The binder covers a largely hydrophobic surface of small nuclear ribonucleoprotein E, running along the target's N-terminal helix and onto neighboring strands and loops. The binder is an 80-residue, three-helix miniprotein.

Target sequence: MFLFAKLAFWALRLLLEPDIQKARIQIWLFEQKDLRIEGRIIGFDEYMNLVLDDAEEVNIKKKSRKQLGRILLKGDNITLMMNT

Starting binder sequence: SEESEEEFEERIDRRGQKRLINYFVIFRGLGYSEEDLEKLVKKGLEELKEPDDEGVKKKLKKLFKQAEKLLEEARAEEAQ

The two are predicted to dock like this:
Amino acid sequence: MFLFAKLAFWALRLLLEPDIQKARIQIWLFEQKDLRIEGRIIGFDEYMNLVLDDAEEVNIKKKSRKQLGRILLKGDNITLMMNT
Amino acid sequence: SEESEEEFEERIDRRGQKRLINYFVIFRGLGYSEEDLEKLVKKGLEELKEPDDEGVKKKLKKLFKQAEKLLEEARAEEAQ
């Protein structure tokens, strides 16, 4: 039974609502302690990989940022997502 | 060796649970209370035509607790 997979897909659609889509989300990456990704979620694919717009690569040790533009981020690489 | 249908379904559903936990963290950060999340999920179960039995409720409460733990850990790390 794919109940929680269906519920995750359903909930992800809610994250695209206009009020939520404006939120800038910081994403922590699997087995990567120095780099995080920030951006707005504007879409996703059937594997629940995320399309991020105005994305930045954030190096928390160097305290620097690199502009990435629009990227596709694999959902399996994400350990945490939170508002900035 | 090849994965059984049951093992495949469990793997996909565990993946969904992990993703749902992260979405709960986002909603909590946006000001949604645990009660607000319970209402959202109940609506989702209704739209998906899935049962909202005691087993499902118990699992959802566990996911809510896991989301709170992740948020607390993230905030503690940000304070360093």

The binder's first helix spans the site, from target Phe2 and Phe4, past Leu12 and Leu15, to the strand bearing Met81. Its second helix meets target Leu7 and Trp10, and its third reaches Phe4 and Trp28. All structures and binding changes here come from computation, and none has been checked by measurement. Mutations always refer to the binder, and the starting design is the current lead until a mutant surpasses it.

The first mutant combines Asn22→Pro and Pro51→Ile. Asn22, in the first helix, touches target Leu80 and hydrogen-bonds to the Met81 backbone, while Pro51, in a loop, has no lasting contact. With these mutations in place, the binder is predicted to underperform the current lead by far. No reliable pose emerges. Proline cannot donate that hydrogen bond and may also distort the helix.

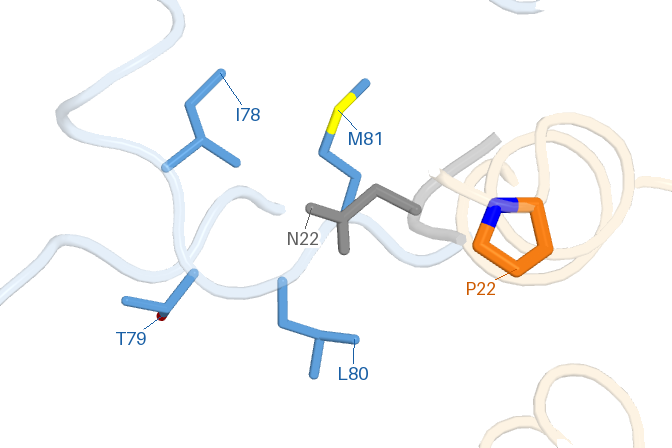
Asn22→Pro, overlaid on the earlier pose near target Leu80 and Met81, with the old side chain gray, the new one orange and target residues blue. Each close-up shows one of several predicted models, with close polar atoms joined by dashes; the discussion ignores those that don't recur across predictions.

Next come Glu9→Leu, Asp13→Asn and Asn22→Phe, all in the first helix. Glu9 and Asp13 touch target Phe2 and hydrogen-bond to the N-terminal backbone, and Asn22 bonds to Met81. Grafting these onto the current lead greatly loosens its predicted grip. The complex cannot be modelled with confidence. Acidic side chains suit the exposed amides at the start of a helix, so removing them may contribute.

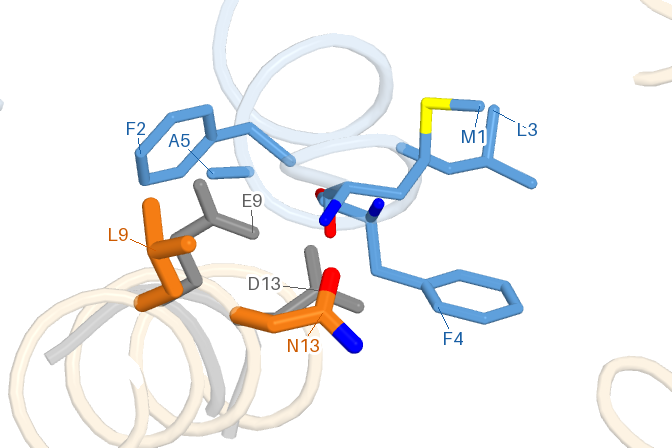
Asp13→Asn and Glu9→Leu, overlaid on the earlier pose beside target Met1 through Ala5.

Asn22→Phe is now evaluated with Leu70→Ile in the third helix, where both original residues touch target Leu80. The result is a looser predicted binder than the current lead. Phe22 lies against target Met48 and Ile78 without the Met81 hydrogen bond, and Ile70 only grazes Leu80. Binder Arg15 and Arg19 lose their salt bridges to target Asp76, suggesting that the ring shifts the first helix.

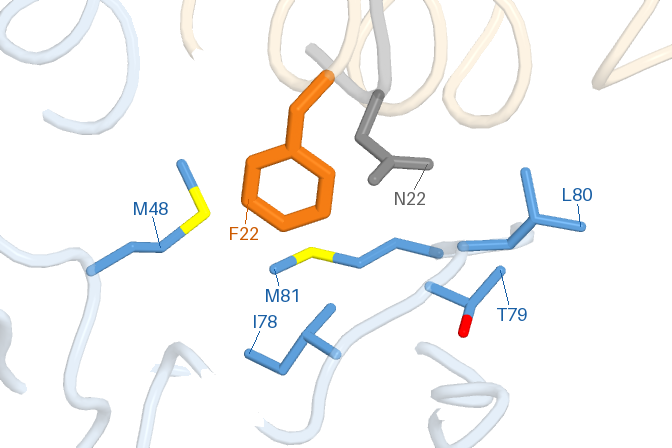
Asn22→Phe among target Met48, Ile78, Leu80 and Met81.

Consider Gly16→Ile, Gly44→Met and Lys59→Met, one in each helix. Gly16 skims target Phe4, Ala5 and Ala8, Gly44 skims Leu7 and Trp10, and Lys59 rests on Phe4. The computed verdict is much weaker binding. Ile16 meets Phe4 and Ala5, Met44 meets Leu7 and Trp10, and Met59 keeps Phe4, but binder Ile12 and Asp13 lose Phe2. The added bulk may exceed the space available.

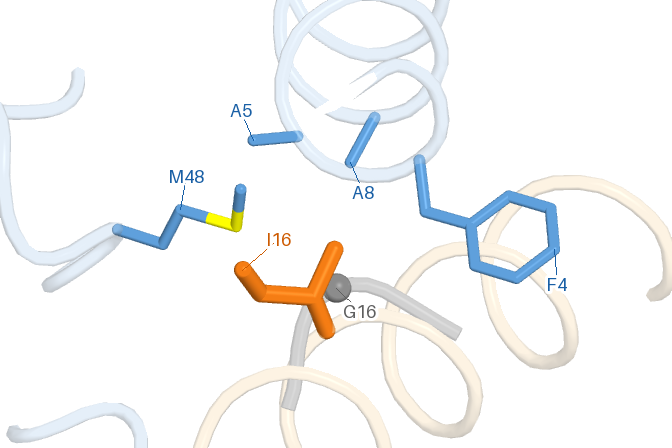
Gly16→Ile facing target Phe4, Ala5 and Ala8.

Leu20→Tyr and Phe27→Pro both alter the first helix, where Leu20 contacts target Leu7 and Ala8, and Phe27 contacts Leu14, Leu15 and Ile20. So changed, the binder is expected to fall far short of the current lead. Its placement is uncertain. Tyrosine may crowd the target helix, while proline removes a broad hydrophobic face and interrupts helical hydrogen bonding.

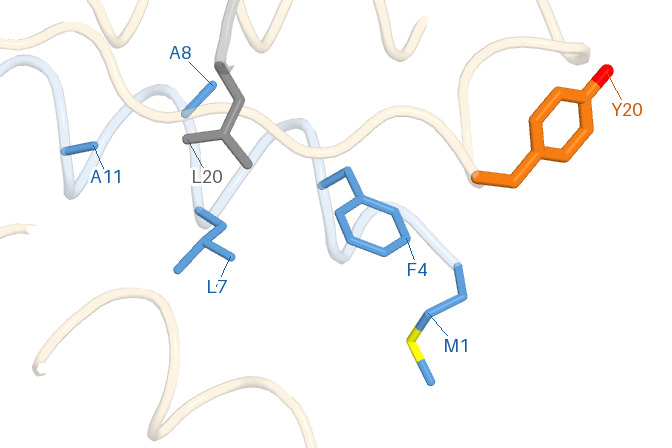
Leu20→Tyr, overlaid on the earlier pose near target Leu7, Ala8 and Ala11.

Glu9→Phe is joined by Leu45→Val and Leu48→Met in the second helix. Glu9 engages target Met1 and Phe2, Leu45 brushes Leu3 and Leu7, and Leu48 lies on Lys6 and Leu7. Adding these mutations sharply weakens the modelled grip. Phe9 retains Phe2, Val45 meets Leu7, and Met48 keeps leucine's partners. The Met1 hydrogen bond and the salt bridge from binder Arg19 disappear, but the contacts do not readily explain so large a drop.

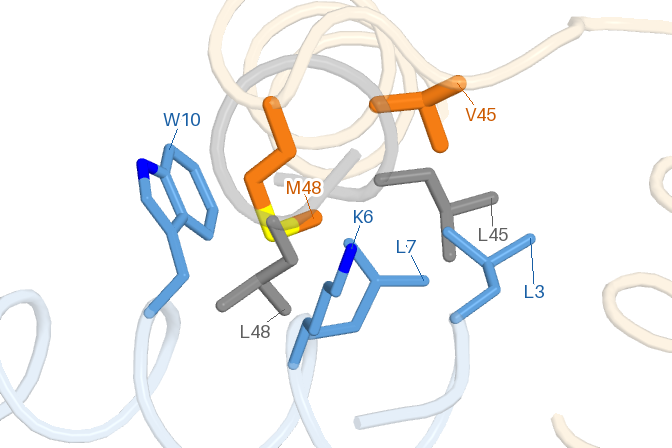
Leu48→Met and Leu45→Val beside target Leu3, Lys6, Leu7 and Trp10.

The next mutant carries Tyr23→Leu, Glu47→Ile and Leu48→Phe. Tyr23, in the first helix, touches target Ala8, Leu12, Leu15 and Met81, Glu47 hydrogen-bonds to Trp10, and Leu48 covers Lys6 and Leu7. It is predicted to be a far looser binder than the current lead. No dependable arrangement is found. Isoleucine cannot accept the tryptophan's hydrogen bond, though any of the three mutations could be responsible.

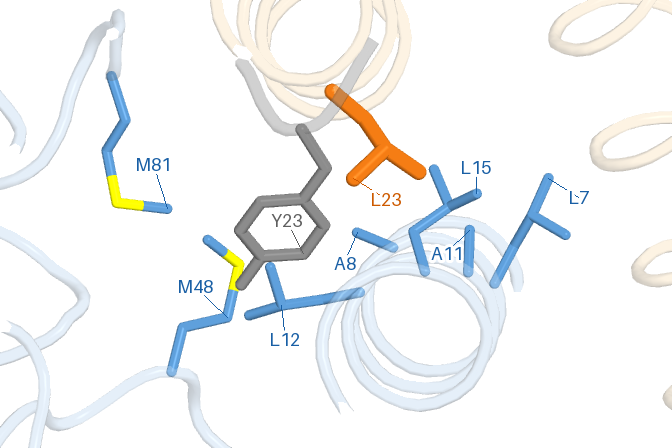
Tyr23→Leu near target Ala8, Leu12, Leu15 and Met81.

Now take Phe8→Tyr, Asn22→Ala and Glu78→Ala. Phe8, in the first helix, touches target Phe2, Asn22 bonds to Met81, and Glu78, in the third helix, pairs with Arg36. The verdict on predicted binding is that it worsens. Tyr8 keeps Phe2, but Ala22 scarcely reaches the strand and Ala78 has no stable partner. Giving up polar interactions with nothing in return is a plausible cause.

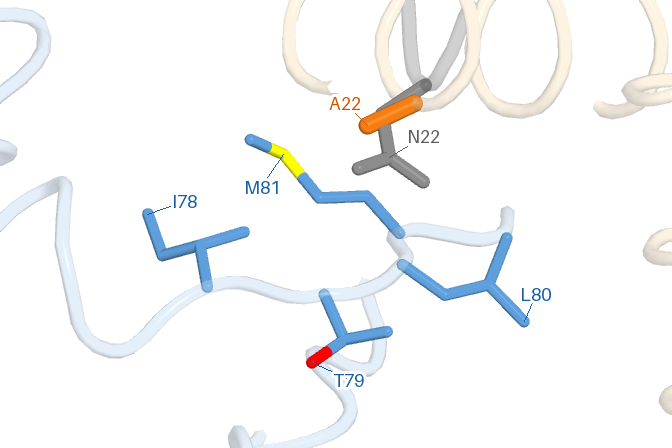
Asn22→Ala beside target Thr79, Leu80 and Met81.

Gly16→Ala is paired with Glu50→Ala. Gly16 only skims the target helix, while Glu50, in a loop, touches target Leu3 and forms a salt bridge with Lys6. With both in place, the binder is predicted to outperform the current lead. Ala16 nestles against Phe4 and Ala5, and Ala50 keeps Leu3 without the salt bridge. A methyl group probably fills a gap too small for isoleucine and steadies the helix, although neither mutation is tested alone. Both carry forward in the new lead.

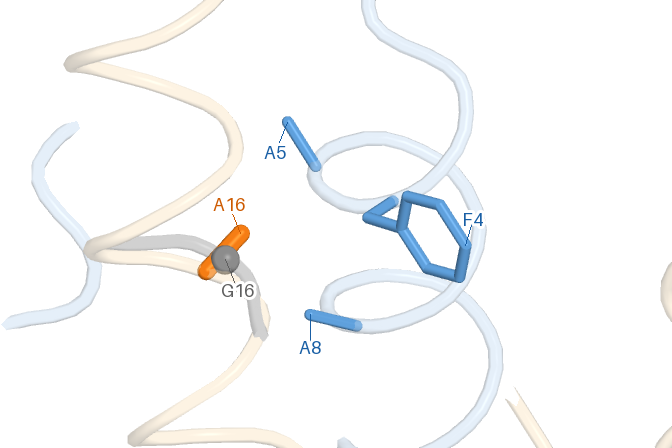
Gly16→Ala facing target Phe4, Ala5 and Ala8.

Then come Arg19→Met and Ala50→Pro. Arg19, in the first helix, contacts target Met48 and Gly75 and pairs with Asp76, and Ala50 touches Leu3. Grafted onto the current lead, they loosen its computed grip considerably. Met19 reaches target Met48, Leu50 and Met81, Pro50 keeps Leu3, and the first helix gains contacts with target Tyr47. Hydrophobic contact may be a poor substitute for arginine's polar tip, or proline may strain the loop.

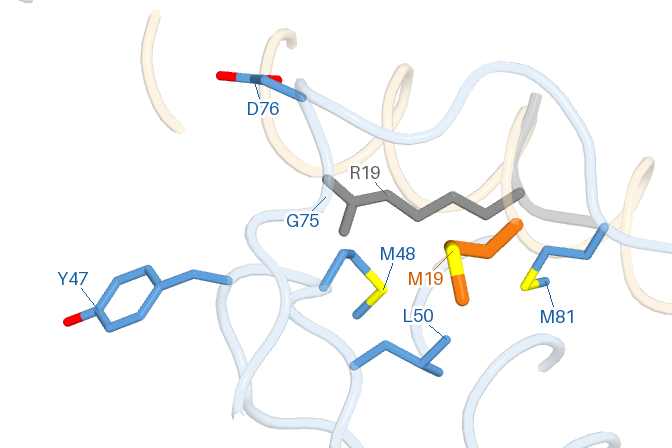
Arg19→Met among target Tyr47, Met48, Leu50, Asp76 and Met81.

Asp13→Phe and Gln17→Leu are evaluated together. Both original residues touch target Phe4 from the first helix, and Asp13 also hydrogen-bonds to the Phe4 and Ala5 backbone. The resulting binder is expected to be much looser than the current lead. Phe13 meets Met1 and Phe4, and Leu17 stays on Phe4. The aspartate's hydrogen bonds vanish, as do polar links to target Asp76 and Met81, hinting at a displaced helix.

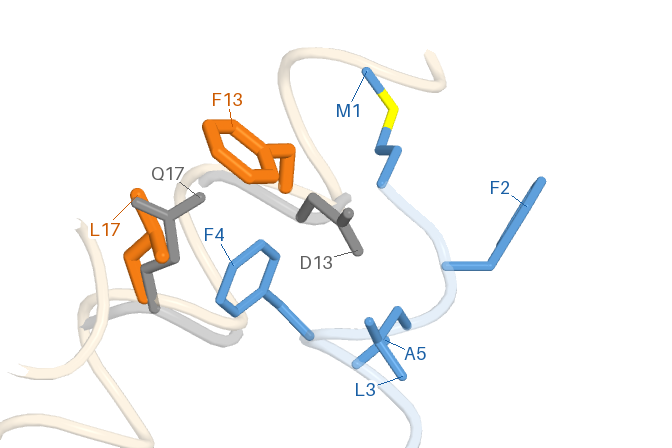
Asp13→Phe and Gln17→Leu beside target Met1 through Ala5.

In the mutant with Gly29→Lys and Glu47→Gln, the original Gly29 makes a backbone hydrogen bond to target Asn83 from the end of the first helix, and Glu47 both bonds to and leans on Trp10. The computed verdict is a large loss of binding. Gln47 preserves its hydrogen bond, but Lys29 merely grazes Met82 and Asn83, and binder Asn22 loses its bond to Met81. A long side chain may prevent the close approach that glycine allows.

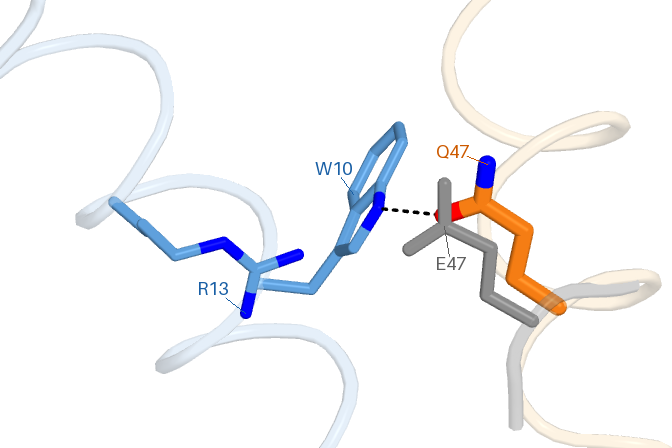
Glu47→Gln near target Trp10 and Arg13.

Another mutant brings Arg19→His, Gly44→Ala and Leu60→Phe. Arg19 engages target Met48, Gly75 and Asp76, Gly44 lightly touches Leu7 and Trp10, and Leu60, in the third helix, contacts Phe4. With these in place, the binder is predicted to trail the current lead by a wide margin. His19 keeps only Met48, Ala44 meets Trp10, and Phe60 spans Phe4 and Leu7. Histidine may lack the necessary reach, or the larger side chains may crowd the target helix.

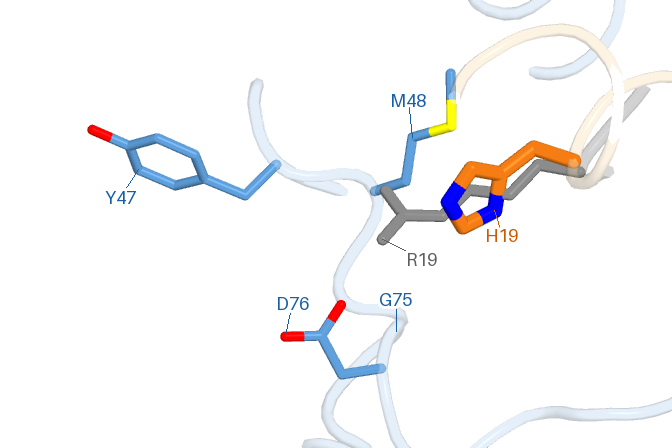
Arg19→His near target Met48, Gly75 and Asp76.

Glu9→Gln, Tyr23→Ile and Leu70→Glu follow. Glu9 engages target Met1 and Phe2, Tyr23 touches Ala8, Leu12, Leu15 and Met81, and Leu70 rests on Leu80. Grafting them onto the current lead improves its predicted grip. Gln9 keeps Phe2, Ile23 fits against Ala11, Leu12 and Leu15, and Glu70 hardly reaches the target. Binder Arg19 loses its salt bridge and Asn22 its hydrogen bond, so neither link is indispensable. Isoleucine may let the helices sit more snugly, but the credit cannot be divided. All three carry forward in the new lead.

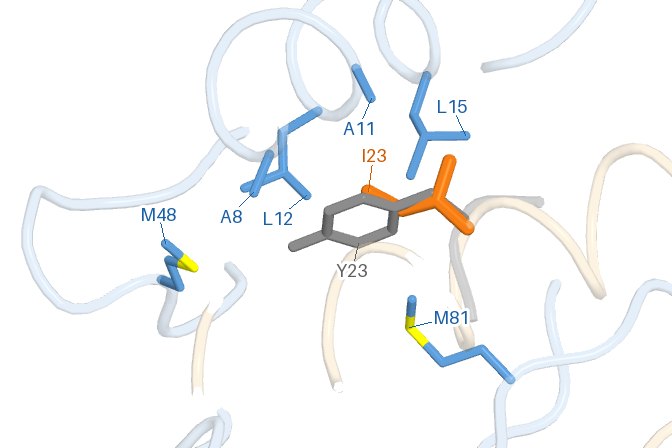
Tyr23→Ile among target Ala8, Ala11, Leu12 and Leu15.

Gln9→Glu and Ile23→Tyr restore earlier residues, alongside Lys43→Glu in the second helix. Gln9 touches target Phe2, Ile23 contacts Ala11, Leu12 and Leu15, and Lys43 brushes Trp10. This mutant is a far looser predicted binder than the current lead. Glu9 keeps Phe2, Glu43 meets Trp10, and Tyr23 lies against Ala8, Leu12 and Met48. Binder Arg15 loses Asp76 and Arg19 loses its bond to Gly75. This fits a preference for isoleucine at 23 without proving it.

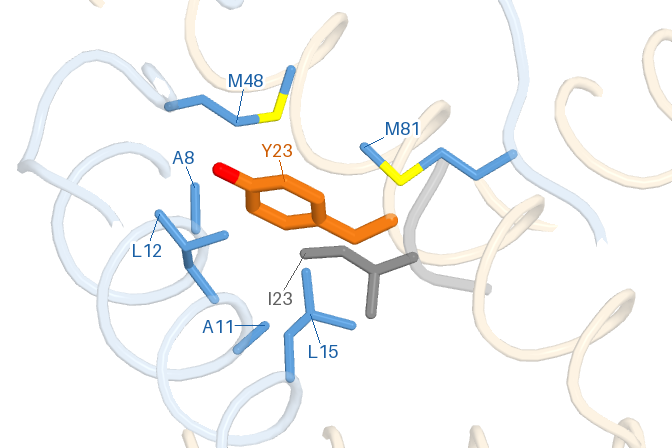
Ile23→Tyr near target Ala8, Leu12, Leu15 and Met48.

Consider also Arg19→Lys, Ala50→Thr and Leu60→Phe. Arg19 touches target Met48 and hydrogen-bonds to the Gly75 backbone, Ala50 touches Leu3, and Leu60 contacts Phe4 and Leu7. The verdict is much poorer modelled binding. Lys19 keeps Met48 but bonds to the Tyr47 backbone instead, while Thr50 and Phe60 retain the old partners. Positive charge alone may not replace arginine's geometry, though Phe60 recurs here and could share the blame.

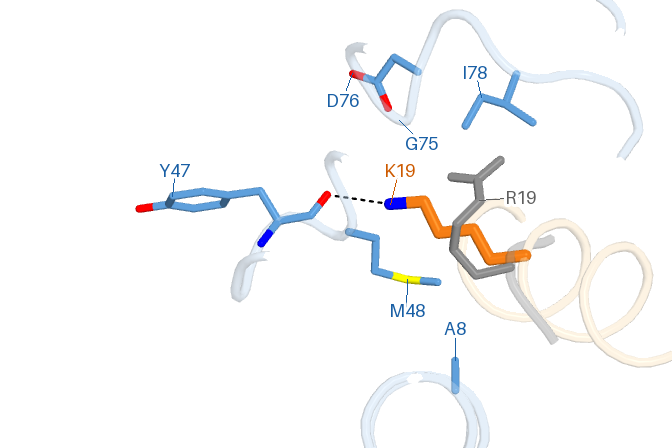
Arg19→Lys near target Tyr47, Met48, Gly75 and Asp76.

The best design overall carries Glu9→Gln, Gly16→Ala, Tyr23→Ile, Glu50→Ala and Leu70→Glu. It is predicted to bind far better than the start, with a confidently modelled interface.

Final binder sequence: SEESEEEFQERIDRRAQKRLINIFVIFRGLGYSEEDLEKLVKKGLEELKAPDDEGVKKKLKKLFKQAEKELEEARAEEAQ

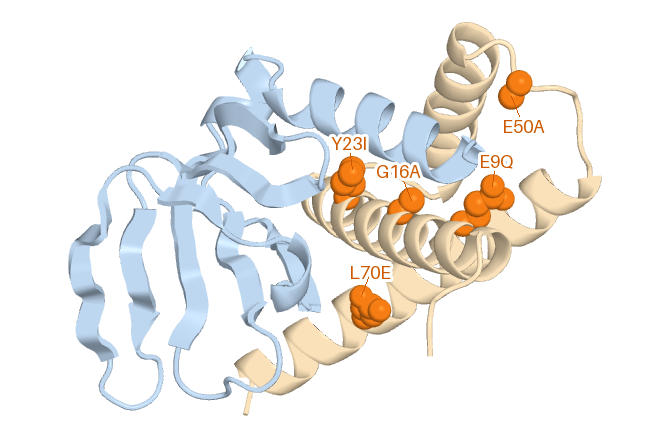
The whole final complex, with the target pale blue, the binder pale orange and the side chains that differ from the start as orange spheres.

The predictions favor closely fitted hydrophobic side chains along the target's N-terminal helix. On the binder, that means a small Ala16 against Phe4 and Ala5, Leu20 against Leu7 and Ala8, a compact Ile23 against Ala11, Leu12 and Leu15, and Ile26 and Phe27 around Leu15. Binder Leu45, Leu48, Val56 and Leu60 enclose target Leu3, Phe4 and Leu7.

Around this core, they favor retaining binder Arg15 for target Asp76, Arg19 for Met48 and Gly75, Asn22 for Met81, Gly29 for Asn83, Glu47 for Trp10 and Glu78 for Arg36. Asp13 also stays, although its contacts do not persist in the final model. The predictions disfavor proline in the first helix, bulk at positions 16, 29 and 44, and hydrophobic replacements for Asp13, Arg19 or Asn22. Since every mutant combines mutations, these preferences remain inferences, but added contact alone repeatedly fails to improve predicted binding.